# Fitting a minibinder to a carrier domain

The target was a carrier domain-containing protein from Pseudomonadota. Its binding site lay mostly on helices, where hydrophobic side chains sat among acidic ones.

Target sequence: MELAEITKTVISLARKVDEKNITLTPESALVADLGLESVQIIEFLCEVEDHFDIVIGEDSLADVVTVSDLAELVYHLSREKKL

The 69-residue starting minibinder: QNLAISLTIFIAAFPALRLVRKKIKKLLNKGEASEEEVEEIIEEVLRNAPPEAYPLILEFVEYLLRRYQ

Folding the sequences together gives this model.
Amino acid sequence: MELAEITKTVISLARKVDEKNITLTPESALVADLGLESVQIIEFLCEVEDHFDIVIGEDSLADVVTVSDLAELVYHLSREKKL
Amino acid sequence: QNLAISLTIFIAAFPALRLVRKKIKKLLNKGEASEEEVEEIIEEVLRNAPPEAYPLILEFVEYLLRRYQ
């Protein structure tokens, strides 16, 4: 699955959690720009894990700021599980 | 009400948050969620979670019930 396709899916999942119809782009900051409450961010990340069948490690999450950062992490984690 | 969350607490709590979500959603798929059943899940999850994460875990359970019940 290509990075651009992953990015589009990540945005789609964020919109499903978003009760406020926030406009989302790859450059949107997950915390600062999305306006999601902490529990919504948690649910969003869990939805990402379920959709892509991955586990987001605690160390990896610390470096994620934007939608694009998360999509890149998903891309790398998805490739690693094939090994 | 939302609590202010440091990145450190969020990261440390995520395994417990993932587990409680899985258990709550499984409970709700059975078509019912008594207070007793929810409390049993909470007790199980909190047993292995850092105490500073307890408010977030409880808030997340409330959110899940609101969203999916």

Every structure here was computed, as was every verdict on whether mutations strengthened, weakened or preserved binding; nothing was measured. Each round mutated the parent sequence, meaning the best design so far.

## Helix 1 and its neighbours

Round 1 tried L7V/F10L/R21I/L64Y. Binder R21 formed salt bridges with target E43, E47 and D50, F10 lay against target I42 and L45, and the other two positions made glancing contact. The variant was predicted to perform far worse than the parent sequence. I21 reached target I42 and C46, but an uncharged side chain cannot form salt bridges, which probably contributed.

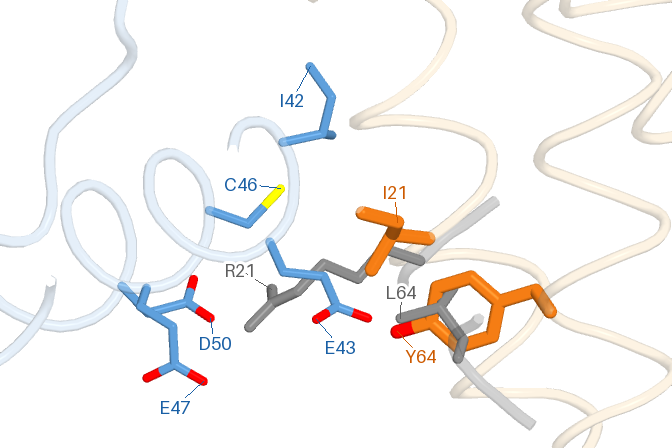
R21I and L64Y, with old side chains in gray, new ones in orange, and target I42, E43, C46, E47 and D50 in blue. Here and below, any dashes link polar atoms that lie close in one sampled model; a bond that most other predictions lack is treated as absent in the text.

Round 2, I5H/P15R, replaced residues that grazed target S38 and rested on target E58, respectively. The modelled binder was neither stronger nor weaker. Neither new side chain held a contact, suggesting that the old ones were dispensable.

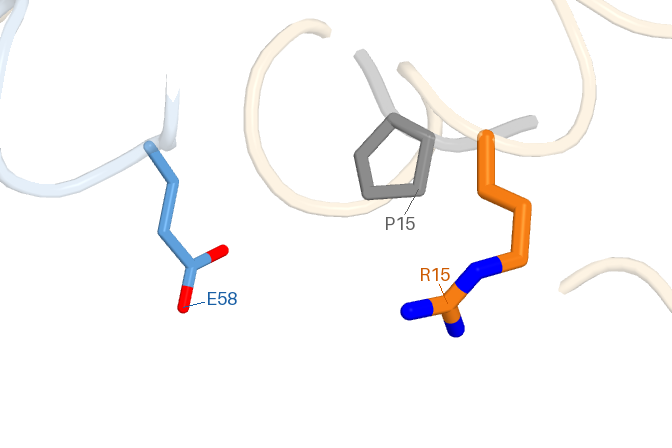
P15R beside target E58.

Round 3 paired I5V/F10L, again changing the residues beside target S38 and against target I42 and L45. Predicted engagement intensified, and this became the parent sequence. L10 kept target I42 but lost L45, while binder L3 reached target V31. These contacts did not clearly explain the gain.

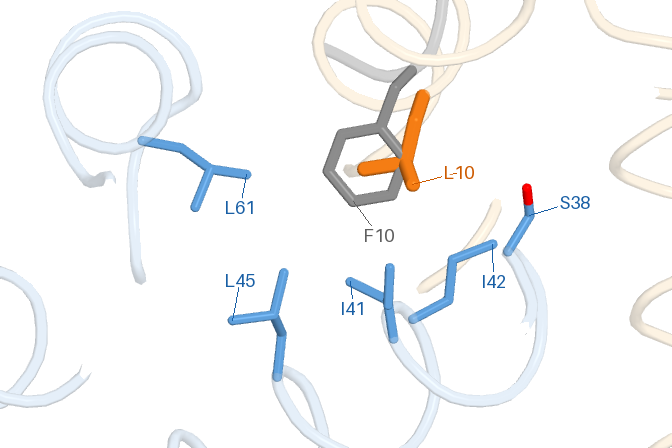
F10L with target S38, I41, I42, L45 and L61.

Round 4 introduced P15R/L17R/R18Q/Y68H. P15 and L17 touched target E58 and I42, respectively. R18 paired with target E49 and hydrogen-bonded to the target's I56 backbone, while Y68 hydrogen-bonded to target E43 and E47. The set was computed to lower affinity. R17 took over the bonds of R18, but H68 lost contact, so compensation was apparently incomplete.

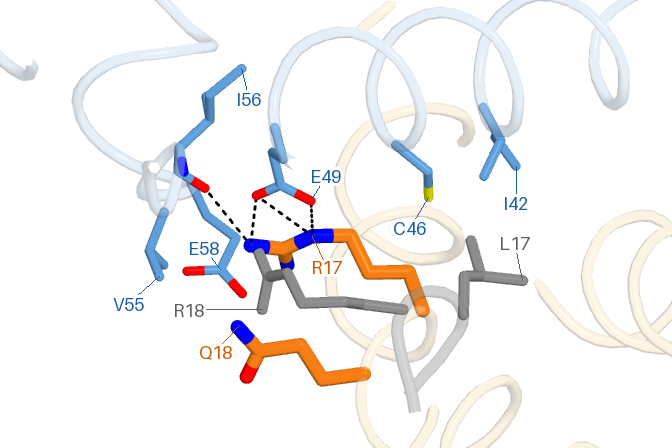
L17R and R18Q near target I42, C46, E49 and I56.

Round 5 was F14L/Y63R. F14 nestled among target I42, L45, C46, E49 and L61, and Y63 covered target V39, Q40 and E43. Predicted performance fell far below that of the parent sequence. The binder shifted, L14 retained only target I42, and R63 skimmed its former partners. Both aromatic rings may have supplied surface that the replacements could not match.

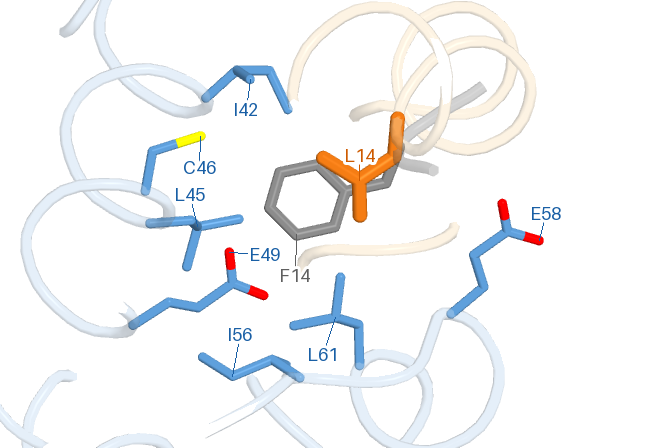
F14L among target I42, L45, C46, E49 and L61.

Round 6, F14V/R18K, changed that same phenylalanine and the arginine holding target E49 and I56. The model made this a much weaker binder. V14 had no lasting contact, and K18 kept the salt bridge without the backbone bond. Both replacements probably lacked the necessary reach.

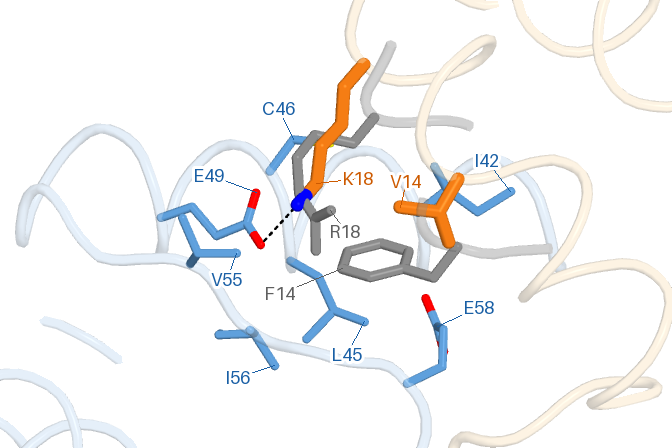
F14V and R18K near target L45, C46, E49 and I56.

## The binder's loops

Round 7 combined L3S/A4N/V20L/P50S, all in loops except V20 on helix 1. Only L3 had a steady partner, target V31. Computed engagement increased, and all four mutations joined the parent sequence. None of the new residues held the target, but binder L7 gained target V31, and L10 gained target S38 and I41. Helix 1 may have settled better, though no single mutation could be credited.

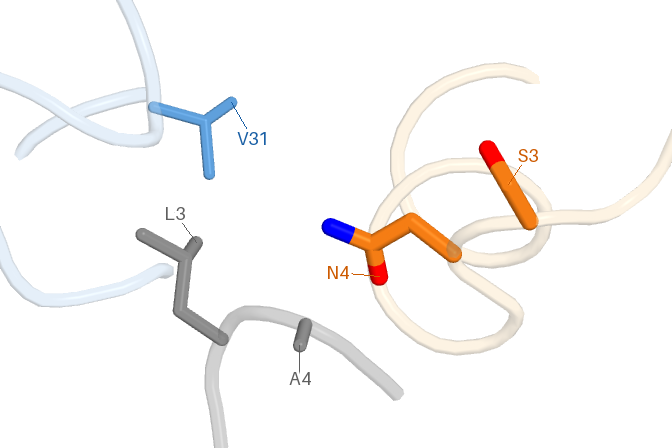
L3S and A4N near target V31, with the old binder laid onto the new pose.

## Helix 3 and the surface around target E43

Round 8 tried A12G/R21H/F60Y/Y63H. A12 grazed target E58, R21 bridged the acidic cluster, and F60 and Y63 covered target V39 and E43, with F60 also reaching I42. The combination was predicted to reduce affinity. Y60 kept its partners and H63 hydrogen-bonded to target E43, but H21 touched only target C46. Histidine is mostly neutral, making lost charge pairing a plausible cause.

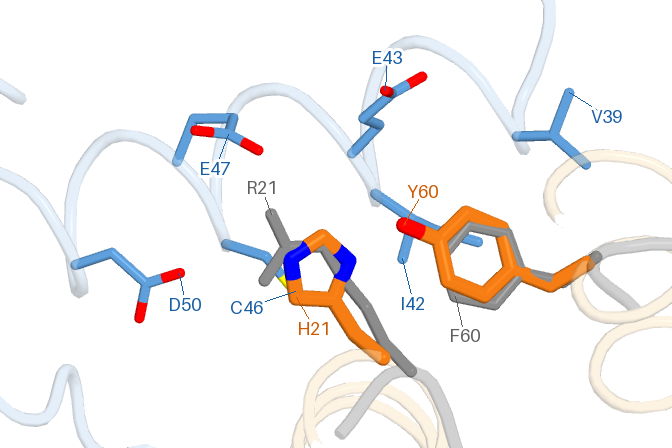
R21H and F60Y with target V39, I42, E43, C46, E47 and D50.

In round 9, L10I/Y63H/L64V/Y68L altered the leucine against target S38, I41 and I42, plus three residues around target E43. The variant performed far worse in the prediction. I10 lost target I41, H63 kept its partners, and V64 and L68 lost contact. Leucine cannot reproduce tyrosine's hydrogen bonds to glutamates, which may explain part of the drop.

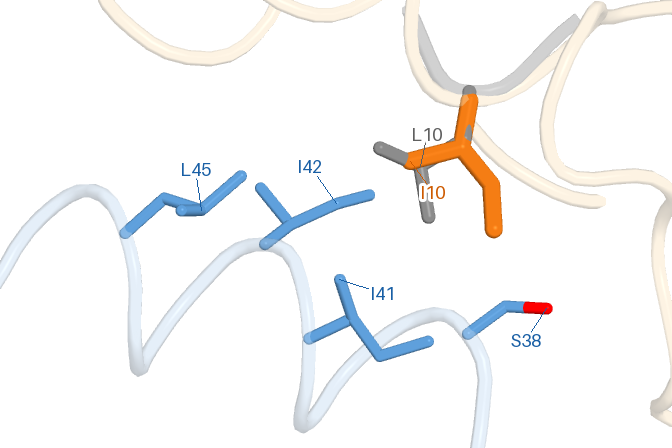
L10I beside target S38, I41, I42 and L45.

Round 10 made L17F/L56I/F60M/Y68F. The first three positions all touched target I42, while Y68 bonded to target E43 and E47. The result was a much weaker predicted binder. F17 spread onto target E43 and C46, but I56 and M60 left I42, and F68 lacked the bonding hydroxyl. Helix 3 had probably loosened its grip.

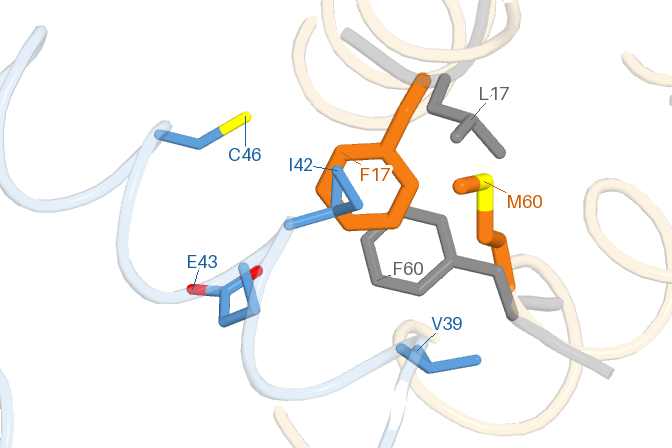
L17F and F60M with target V39, I42, E43 and C46.

## Helix 2 and the rim of the site

Round 11, K22R/E37A, changed two binder residues without steady target partners. Modelled engagement persisted about unchanged. The replacements also stayed off the target, which likely explained the tolerance, although binder L7 slipped from target V31.

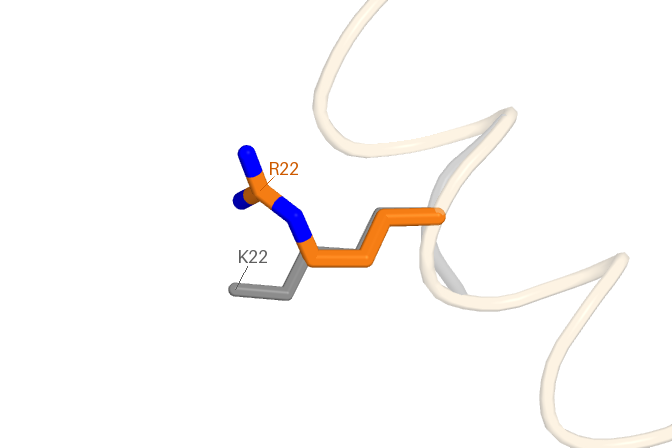
K22R, with no target residue close enough to draw.

Round 12 introduced L7R/V45I. L7 leaned on target V31, whereas V45 on helix 2 had no partner. The pair was computed to preserve affinity. R7 hydrogen-bonded to the target backbone at L61, A62 and V64, apparently an even trade for the hydrophobic contact.

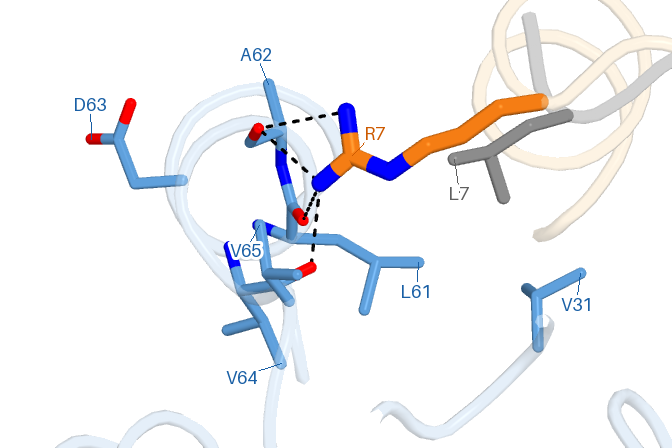
L7R near target V31, L61, A62 and V64.

## Across helices 1 and 3

Round 13 tried R18K/E59D/F60L/Y63W. R18 held target E49 and I56, and the other three lay over target V39. Predicted performance was far worse than that of the parent sequence. W63 kept its contacts, but K18 again missed the backbone bond, D59 drew back, and L60 retained only target V39. Conserving charge or hydrophobicity seemed insufficient when shape changed.

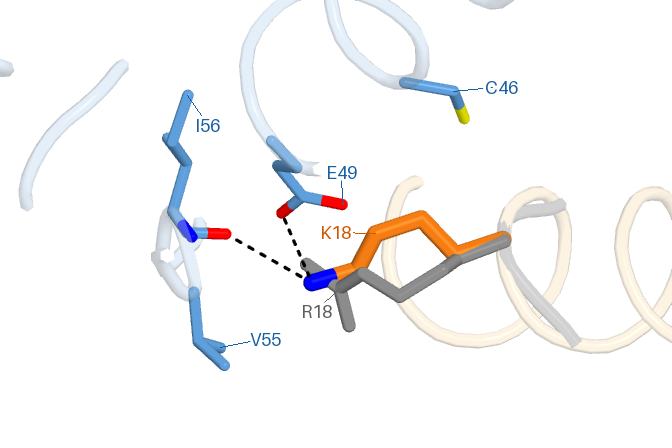
R18K with target C46, E49, V55 and I56.

Round 14, L17I/R21M/F60L/R67M, replaced two residues touching target I42 and two arginines paired with target E43. This was expected to be a far weaker binder. It could not be placed reliably, so its contacts were unknown. Removing positive charge opposite an acidic surface was one possible cause.

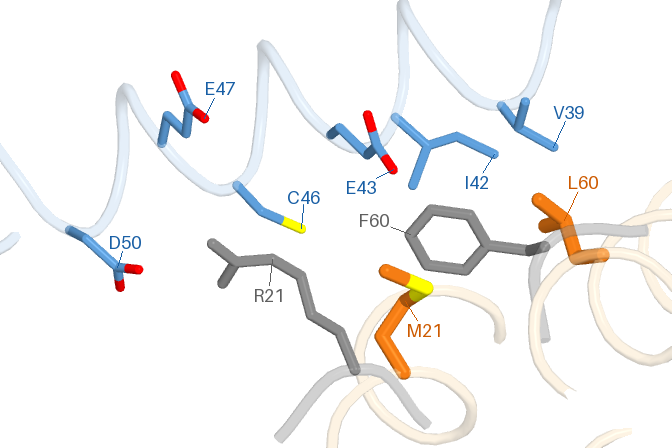
R21M and F60L with target V39, I42, E43, E47 and D50.

Round 15 made L7R/I9V, changing the leucine on target V31 and an isoleucine with no steady partner. Predicted engagement held roughly level. R7 again bonded to the backbone of target L61, A62 and V64, supporting the idea that this edge accepted either chemistry.

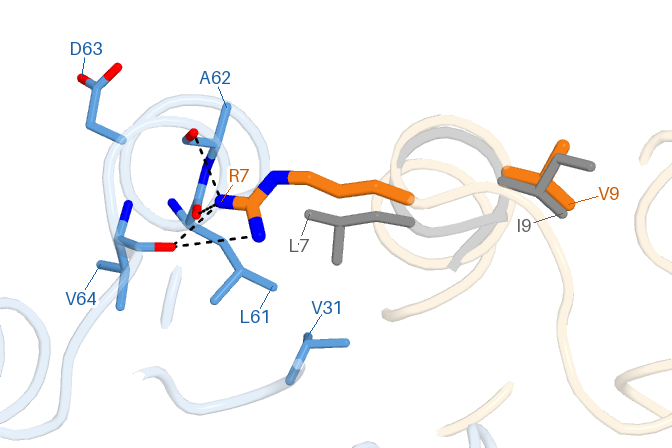
L7R and I9V with target V31, L61, A62 and V64.

Round 16 was L10Q/I11H. L10 contacted target S38, I41 and I42, and I11 contacted target E58, L61 and A62. The model classed the pair as affinity-preserving. Both new residues merely brushed target E58, but binder V5 reached target L30 and L61, and binder S6 also met L61. These fresh contacts may have offset the losses.

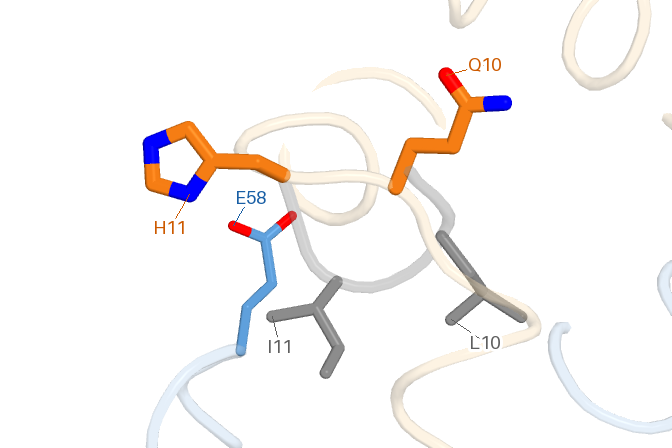
L10Q and I11H near target E58, with the old binder laid onto the new pose.

## The surface around target E49

Round 17, R18L/L64R, replaced the arginine bonded to target E49 and I56 and a leucine grazing target E43. The variant was predicted to perform far worse. No dependable binding arrangement emerged to explain why, though leucine could supply neither of the arginine's polar bonds.

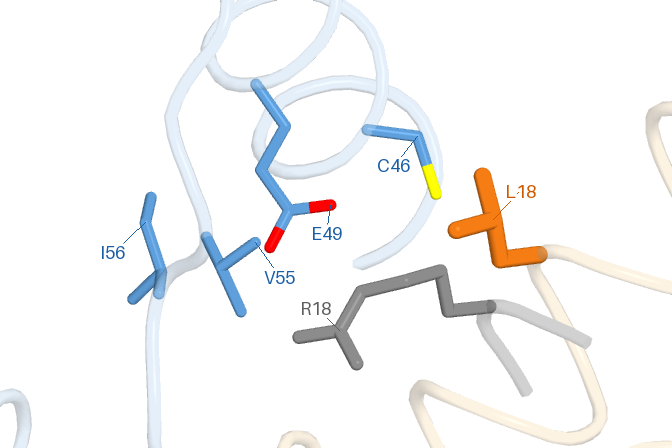
R18L with target C46, E49, V55 and I56.

Round 18 combined F14R/E37A, changing the ring in the target's hydrophobic patch and a binder glutamate outside the interface. It was the weaker binder in the model. R14 kept target L45 and L61 and bonded to E49 and the I56 backbone, but lost I42 and C46. Since E37A had been tolerated in round 11, losing the ring was the likelier cause.

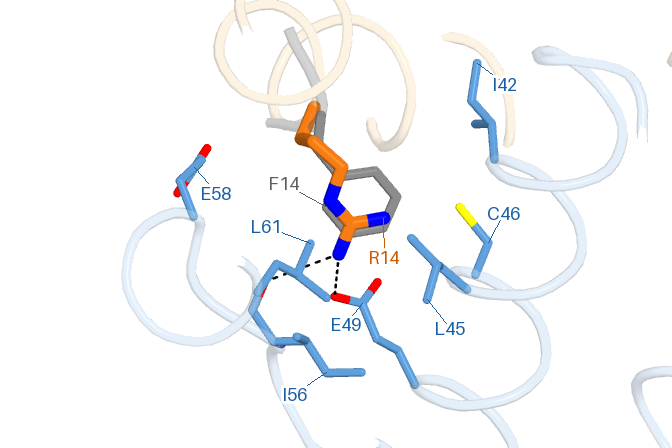
F14R among target I42, L45, C46, E49, I56 and L61.

Round 19 tried R18H/R67M, replacing arginines paired with target E49 and E43, respectively. Computed engagement waned sharply. H18 hydrogen-bonded to target E49 and M67 still touched target E43, but the salt bridges vanished, as did binder Y68's hydrogen bonds. Contact without complementary charge was apparently a poor substitute.

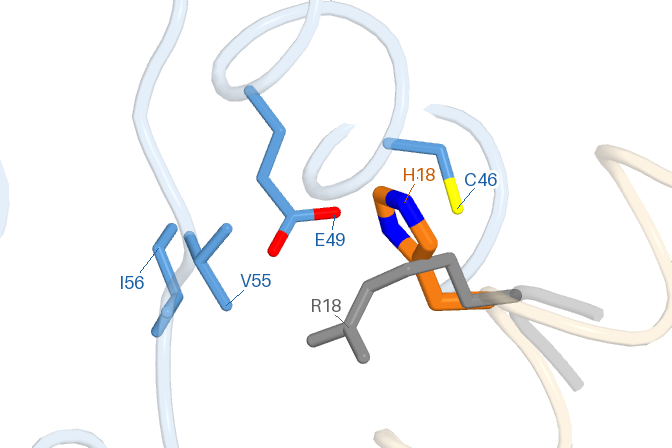
R18H beside target C46, E49, V55 and I56.

## The whole interface

The best design came from round 7. It carried L3S/A4N/I5V/F10L/V20L/P50S and was predicted to bind better than the start, through a confidently modelled interface.

Final sequence: QNSNVSLTILIAAFPALRLLRKKIKKLLNKGEASEEEVEEIIEEVLRNASPEAYPLILEFVEYLLRRYQ

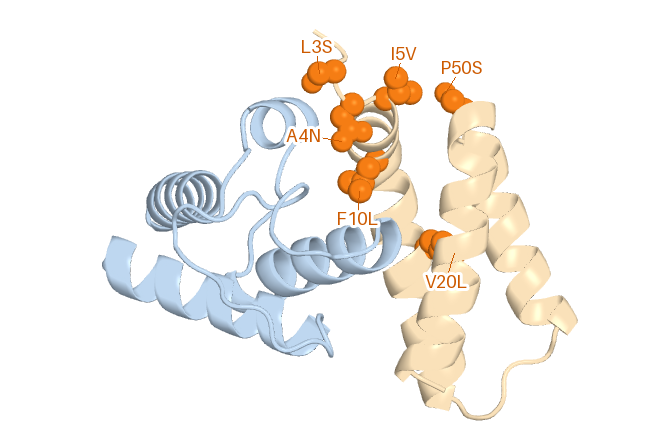
The final complex, with the target in pale blue, the binder in pale orange, and side chains that differ from the start as orange spheres.

The predictions favored a hydrophobic centre bordered by partners for the target's acids. At the centre, binder F14 covered the patch around target L45, while L17, L56 and F60 gathered on target I42 and Y63 covered target V39. At the border, they favored arginine at binder position 18 for target E49 and the I56 backbone, at 21 for target E43, E47 and D50, and at 67 for target E43. Binder Y68 added a hydroxyl for target E43 and E47.

Because mutations came in groups, these individual preferences remain inferences. Binder positions 5, 7, 10, 11 and 15 tolerated some polar replacements, and both gains left the central aromatics and arginines intact. The changes to avoid, according to the predictions, were shrinking F14 or F60, replacing Y63 or Y68, and exchanging the interface arginines for neutral residues or, at position 18, even for lysine.